Student: The binder covers a strand edge and the neighbouring helix of an ArsR family transcriptional regulator.

The target sequence is: MSNGKVRVKINVKGVEIEIEASPSEIKEAISNVIKSMEELGLSIYEEEKREFYAATCKEAVENLWKEGWFEKPRRLSEVYEELSRRGYNFDRSAISHALASLAKEGILTRIGRERRYQYIQKIPYTVSSK

The starting binder is: NPPPDELELRINLGNPAPKDRKIVLKFIVKVNKSLAKFLKRKGSDPKIIRYFRRQARYYKRLQ

Structure prediction before any mutation:
């Protein structure tokens, strides 16, 4: 398991490129890759760009879960602030989608009512003590 | 191989379609050059910057 690093895969016309970087570097690294594609006139579908950024955000939120950060209920604003403190620069929409995705997978659960939702771990992350 | 503490880029070239080979290699060259410039602006270890520059030269020769 990567300690503090985020991994993102990009597939371009059958070539797989994997970027692994710290929180402070990953967004700019992805931006450089996407910009390089655009400057060469390579079609990158808007959905593929969104998938790359979404996967990065989801992994960052998942890392918070692995650390036990969701042992207490957390609001979207709290997730936003914590990820910002760690050097990420995700907007609230990306974080909201990541939280919803993890809730659908049964990792987190959403509690409360509209505009006041909080997320808490549904299952704790367990690490083998080996 | 890049140092384990910094940005890593792993490429599986595979077998791109013949019509795509040229543009894929240009893309790989450009990505490695772009990342080298990014790392230089951050003041990263020169060995890492050289690694990305060497990768760019390698893939340029495959064109």
């Amino acid at each position: 398991m990567s300690n503090g690093k985020v991994r993102v895969k990009i597939n371009v016309k059958g070539v797989e490129i994997e970027i692994e970087a710290s929180p402070s570097e990953i967004k700019e690294a992805i931006s450089n890759v996407i910009k390089s594609m655009e400057e060469l006139g390579l079609s990158i579908y808007e959905e593929e760009k969104r998938e790359f950024y979404a996967a990065t955000c989801k992994e960052a939120v998942e890392n918070l879960w692995k650390e036990g950060w969701f042992e207490k209920p957390r609001r979207l604003s709290e997730v936003y602030e914590e990820l910002s403190r760690r050097g990420y620069n995700f907007d609230r929409s990306a974080i909201s989608h990541a939280l919803a995705s993890l809730a659908k997978e049964g990792i987190l659960t959403r509690i409360g009512r509209e505009r006041r939702y909080q997320y808490i771990q549904k299952i704790p992350y367990t690490v083998s003590s080996k | 191989n890049p140092p384990p503490d910094e940005l890593e880029l792993r490429i599986n070239l595979g077998n791109p379609a013949p019509k795509d080979r040229k543009i894929v290699l240009k893309f790989i060259v450009k990505v490695n050059k772009s990342l080298a410039k990014f790392l230089k602006r951050k003041g990263s270890d020169p060995k890492i910057i050289r690694y990305f520059r060497r990768q760019a030269r390698y893939y340029k020769r495959l064109q």

How do they meet?

Tutor: The binder's first strand pairs with the target's strand from Glu16 to Glu20, while its first helix lies along the target's helix from Glu25 to Leu40. All structures and binding outcomes here are predictions, not measurements. Each variant is compared with the reference, the best design so far.

Student: What does L13F/F38Y do to the binder?

Tutor: It is predicted to be neutral. In the loop, Phe13 touches target Val15 as leucine does. In the helix, Tyr38 keeps phenylalanine's contact with target Glu28 but not with Glu25. The starting design remains the reference.

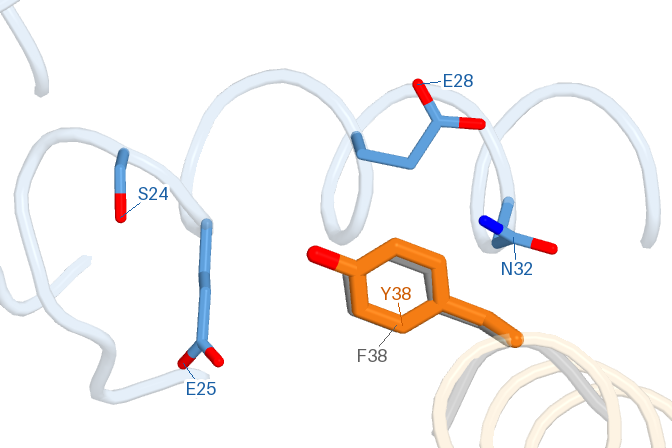
F38Y near target Glu25 and Glu28, with the old side chain gray, the new one orange and target residues blue. The close-ups each come from a single predicted structure, whose polar contacts are dashed; a bond that most other predictions lack is treated as absent in the text.

Student: And L35V/F38I, both in the helix?

Tutor: Predicted affinity decreases sharply. In the reference, Leu35 rests on target Ala29, and Phe38 on Glu25 and Glu28. The variant has no reliable placement, so I can only infer that shorter, beta-branched side chains may reach poorly and suit the helix less.

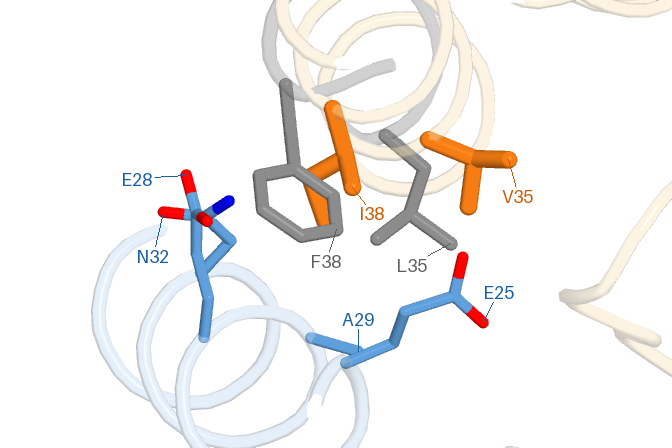
L35V and F38I near target Glu25, Glu28 and Ala29.

Student: What about R10N/N12D in the strand?

Tutor: It underperforms in silico, and its position is uncertain. Both original residues pair with the target's backbone, and Arg10 also forms salt bridges with target Glu18 and Glu20. Removing a positive charge and adding a negative one probably suits this acidic edge badly.

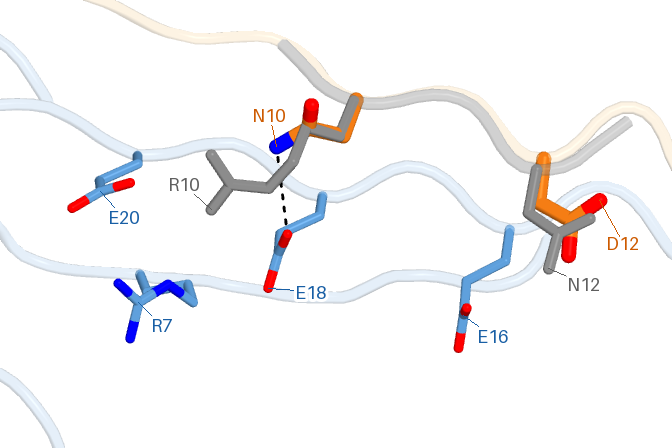
R10N and N12D opposite target Glu16, Glu18 and Glu20.

Student: How does F38M/K42R fare?

Tutor: It comes out ahead in the prediction and becomes the reference. Flexible Met38 retains target Glu25 and Glu28 and also reaches Ala29. Arg42 lies against Glu25 as lysine does, but adds a salt bridge with Glu28 and a hydrogen bond to the target's Ser24 backbone. Either substitution could be responsible.

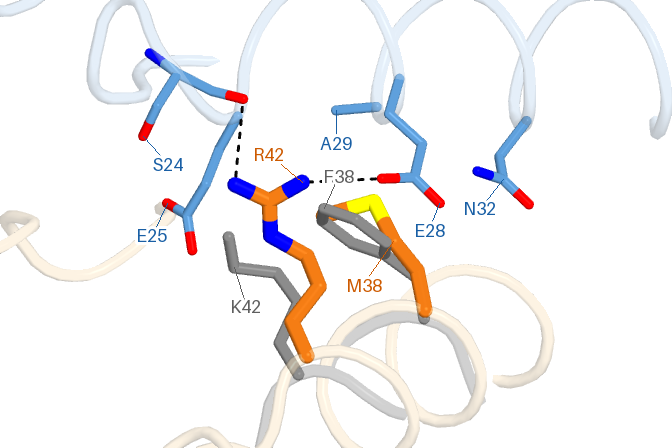
F38M and K42R beside target Ser24, Glu25, Glu28 and Ala29.

Student: What happens with L7F/L39M?

Tutor: Predicted affinity decreases. Loop residue Leu7 sits against target Ala21, whereas Phe7 finds no lasting partner; position 39 only grazes target Glu25 either way. Binder Glu6 and Glu8 also lose their bonds to target Lys5, so the ring may unsettle that end of the strand.

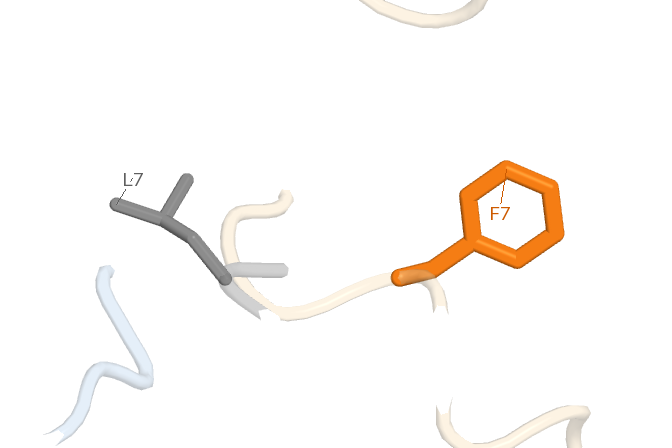
L7F, with the old binder laid onto the new pose and no target residue close enough to draw.

Student: And the helix substitutions D20E/K30H?

Tutor: They come out behind in the prediction. Binder Asp20 forms a salt bridge with target Lys13, which the longer glutamate hardly meets. His30 hydrogen-bonds to target Ser36 and Glu39 but gives up lysine's salt bridge with Glu39. Weaker charge pairing is a plausible cause.

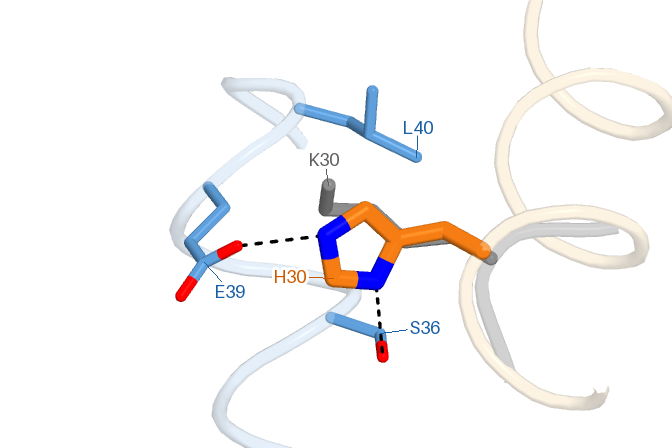
K30H beside target Ser36, Glu39 and Leu40.

Student: What comes of L7E/L35R?

Tutor: The pair is predicted to be strongly deleterious, with no dependable pose. The leucines cover target Ala21 and Ala29, and these small nonpolar side chains presumably offer a charged group little in return for shedding water.

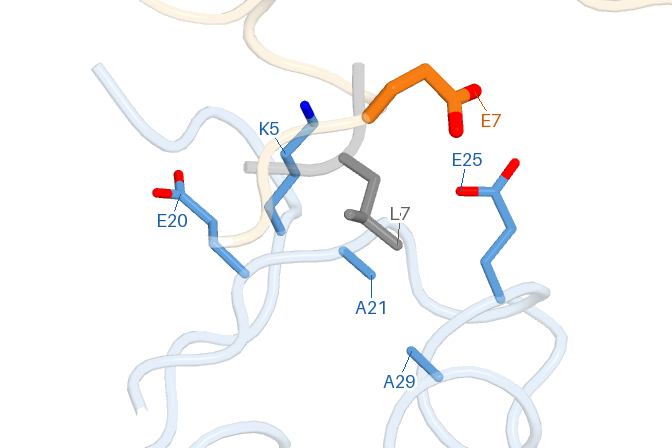
L7E near target Lys5, Glu20 and Ala21.

Student: How about L7K/V31L?

Tutor: It falls far behind in the prediction, again without a trustworthy pose. Lysine replaces the leucine on target Ala21, and leucine enlarges the valine on target Val33. Either the charge or crowding could be at fault.

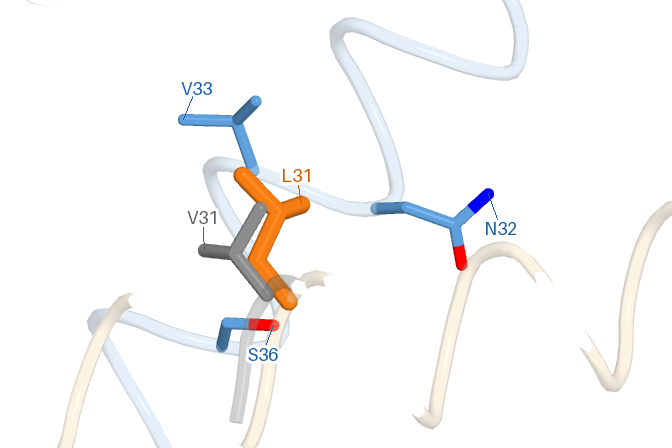
V31L near target Asn32, Val33 and Ser36.

Student: What does P16V/L35F give?

Tutor: Predicted affinity increases, and this is the new reference. In the loop, Val16 adds target Gly14 to proline's contact with Val15, and binder Asn15 now meets Gly14 too. Phe35 extends beyond target Ala29 to Asn32 and Val33. Broader packing may explain the gain, though I can't divide it between the sites.

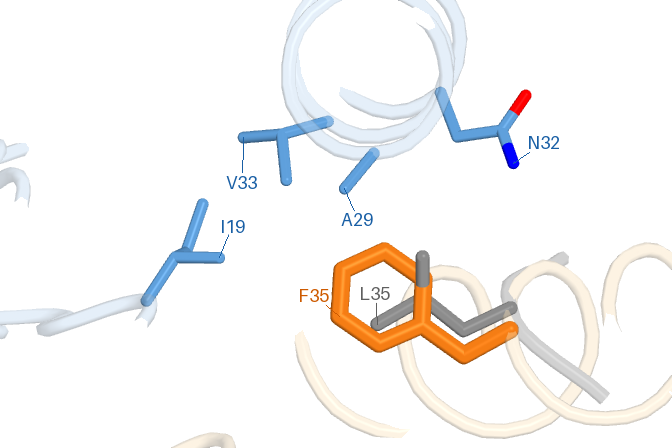
L35F beside target Ile19, Ala29, Asn32 and Val33.

Student: And I23K/R42Q, far apart along the helix?

Tutor: The variant underperforms badly in silico. Ile23 nestles against target Leu40 and Leu42, while Lys23 keeps only Leu42. Gln42 merely brushes the target, without arginine's salt bridge to Glu28 or hydrogen bond to Ser24. Both ends of the helix contact appear to loosen.

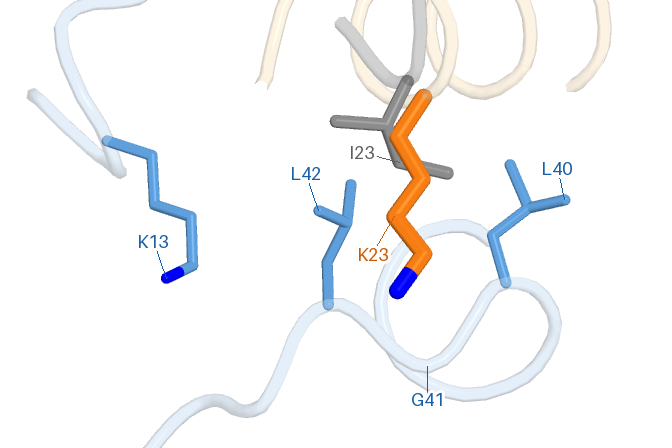
I23K near target Lys13, Leu40 and Leu42.

Student: What about L13M/N15K in the loop?

Tutor: Predicted affinity is essentially unchanged, so the reference stays. Met13 touches target Val15 more lightly than leucine, and Lys15 lies against target Gly14 as asparagine does. These positions seem to allow some variety.

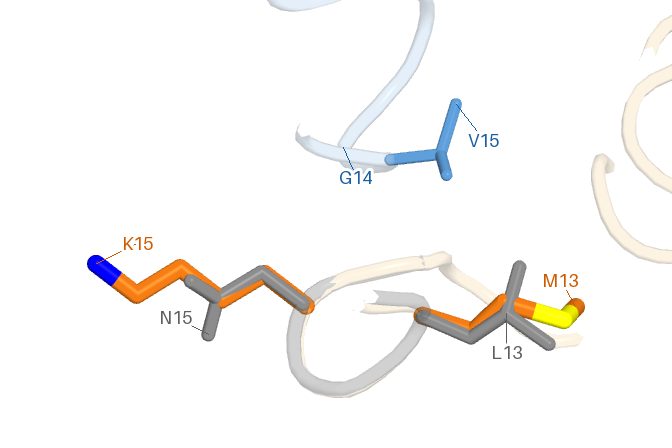
L13M and N15K beside target Gly14 and Val15.

Student: How does V16P/M38F compare?

Tutor: Restoring those starting residues is predicted to be strongly deleterious. Pro16 loses valine's packing on target Gly14 and Val15. Phe38 still meets target Glu25 and Glu28, but binder Arg42 loses its bonds to Ser24 and Glu28. Perhaps methionine leaves the arginine more room, although the loop change could matter as much.

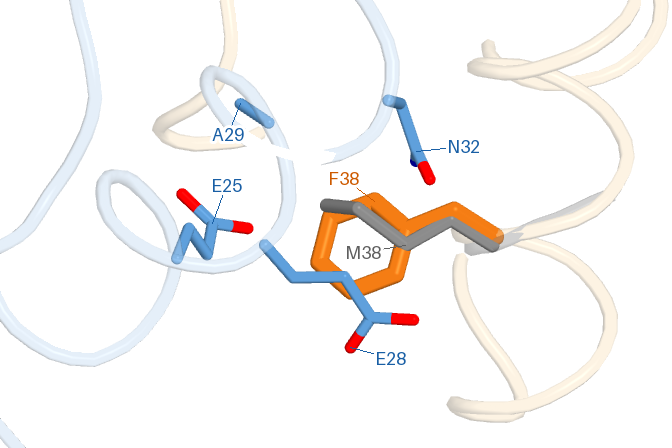
M38F beside target Glu25, Glu28, Ala29 and Asn32.

Student: What is the result for N15S/F27V?

Tutor: Predicted affinity drops steeply. From the helix, Phe27 fills a largely nonpolar patch including target Val12, Ile17, Val33, Met37 and Leu42. Val27 reaches only Met37 and Leu40, probably leaving the patch underfilled. Ser15 also slips away from target Gly14.

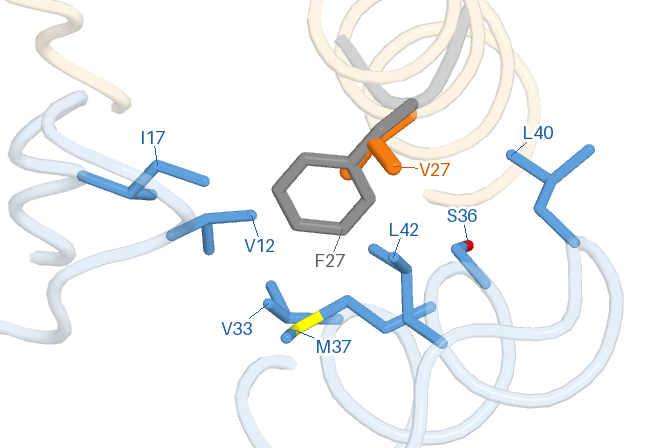
F27V facing target Val12, Ile17, Val33, Met37, Leu40 and Leu42.

Student: And K30H/R42Y?

Tutor: It comes out well behind in the prediction. His30 again trades the salt bridge with target Glu39 for hydrogen bonds. Tyr42 hydrogen-bonds to target Glu28 but lacks arginine's charge and its link to Ser24. Neutral hydrogen bonds seem a poor replacement for charge pairs here.

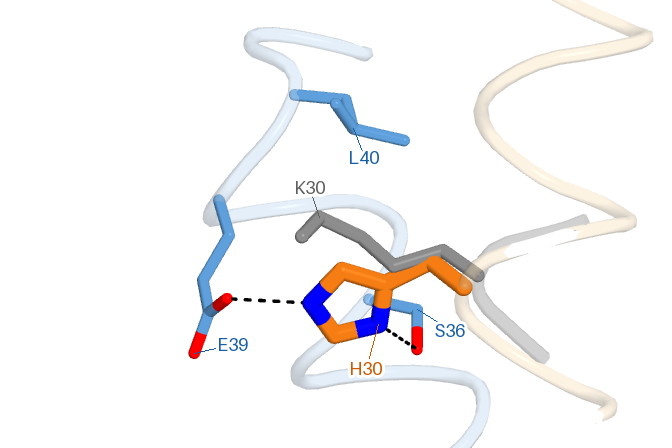
K30H near target Ser36, Glu39 and Leu40.

Student: What happens with V16T/F35Y, which adds a hydroxyl at each site?

Tutor: It underperforms by a wide margin in silico. Thr16 only skims the target loop that valine packs against. Tyr35 keeps the ring's contacts and gains a hydrogen bond to the backbone of target Ala29, yet binder Glu8, Ile23 and Met38 lose contacts. The hydroxyls may be costly to bury or may shift the fit.

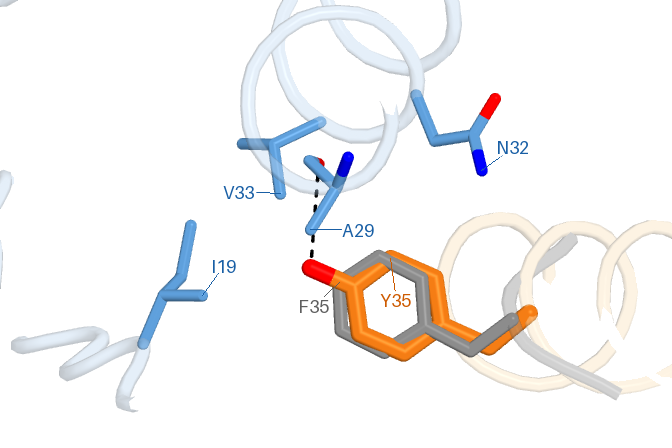
F35Y beside target Ile19, Ala29, Asn32 and Val33.

Student: How does L13M/F27L do?

Tutor: It outperforms the reference in silico and replaces it. Met13 has little contact with target Val15. Leu27 gives up target Val12, Val15 and Val33, keeps Ile17, Ser36, Met37 and Leu42, and adds Leu40. Since L13M is neutral alongside N15K, leucine is the likelier cause, perhaps through a better fit, though the contacts alone don't show why.

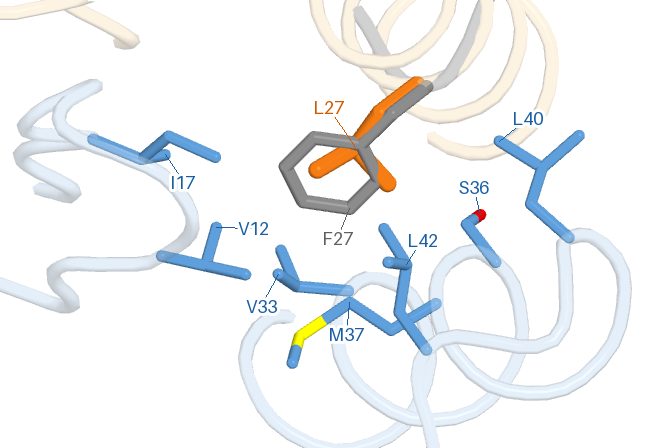
F27L facing target Ile17, Ser36, Met37, Leu40 and Leu42.

Student: What about L27A/M38R?

Tutor: Predicted affinity decreases greatly. Of leucine's partners, Ala27 retains only target Met37, probably leaving a gap. Arg38 bonds to target Glu28 and Asn32, but abandons methionine's packing on Glu25 and approaches the positive charge of target Lys35.

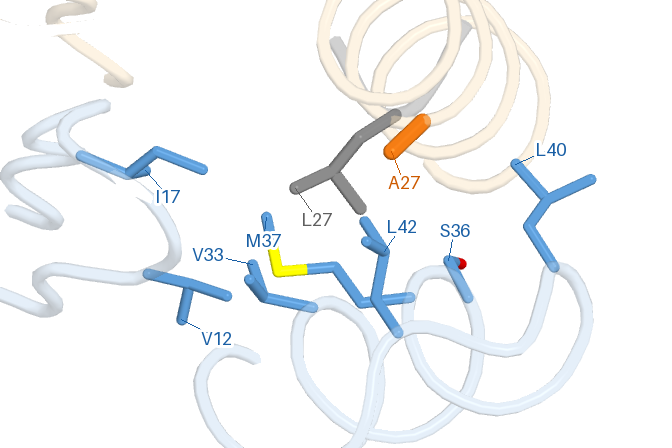
L27A facing target Ile17, Ser36, Met37, Leu40 and Leu42.

Student: And N15K/V24M?

Tutor: It is predicted to be deleterious. Lys15 preserves the contact with target Gly14. In the helix, Met24 extends past valine's partner, target Val15, to Val12 and Lys13, while binder Ile11 loses target Ile17. Given the earlier neutral variant with N15K, I suspect the longer methionine disturbs the packing.

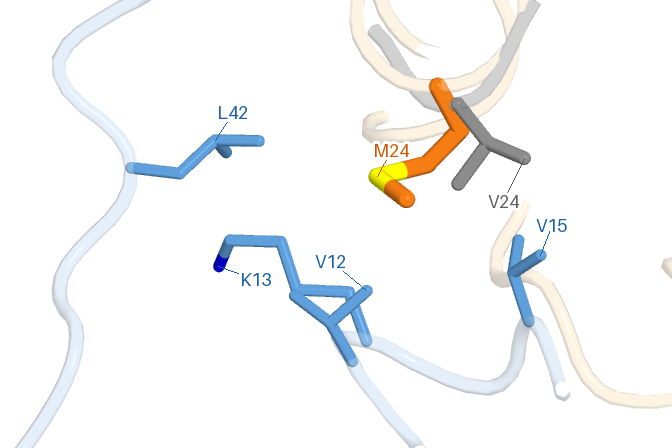
V24M beside target Val12, Lys13 and Val15.

Student: What does N15H/F35L do?

Tutor: It comes out about level in the prediction, leaving the reference in place. His15 still meets target Gly14. Leu35 keeps target Ala29 but loses Ile19, Asn32 and Val33, while binder Met38 regains Ala29. So the ring's wider coverage seems dispensable here, unless histidine compensates.

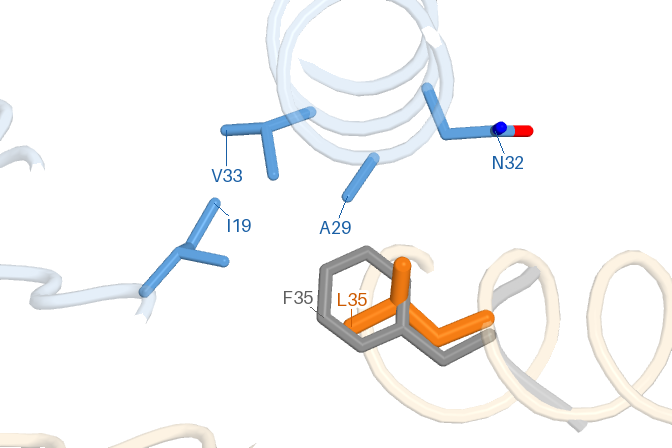
F35L beside target Ile19, Ala29, Asn32 and Val33.

Student: Which design is best overall?

Tutor: The one carrying L13M/P16V/F27L/L35F/F38M/K42R. Its predicted affinity is far above the starting design's, and its interface is confidently modelled.

Its sequence is: NPPPDELELRINMGNVAPKDRKIVLKLIVKVNKSFAKMLKRRGSDPKIIRYFRRQARYYKRLQ

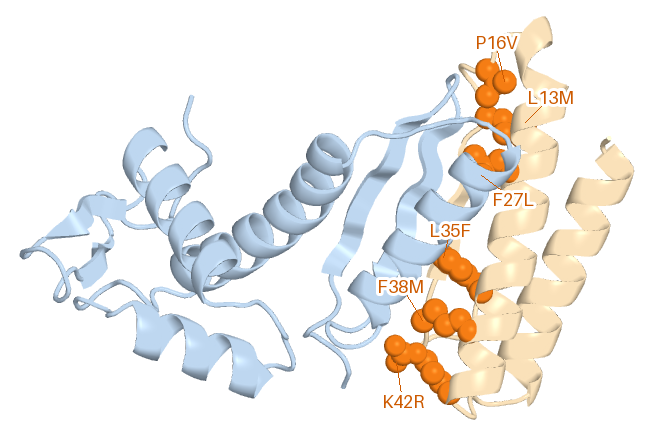
The whole final complex, with the target pale blue, the binder pale orange and side chains that differ from the start as orange spheres.

Student: So what does this target want from a binder?

Tutor: The predictions favor backbone pairing through binder Glu8, Arg10 and Asn12, with Arg10 facing target Glu18 and Glu20. Beside that, they favor a nonpolar helix face: Leu27 against target Ile17, Met37 and Leu42, flanked by Ile23, Val24 and Val31, with phenylalanine or leucine at 35 over target Ala29. Valine at 16 suits the target's Gly14 and Val15 loop, while binder positions 13 and 15 appear more tolerant.

Around the rim, they favor complementary charges: binder Asp20 near target Lys13, Lys30 at Glu39, and Arg41 and Arg42 at Glu28, with flexible Met38 alongside.

They disfavor variants with small residues at 27, charge at 7, 23 or 35, hydroxyls at 16 and 35, extra bulk at 7, 24 or 31, or no positive charge at 10, 30 or 42. Because the substitutions come in pairs, each single-position preference remains an inference.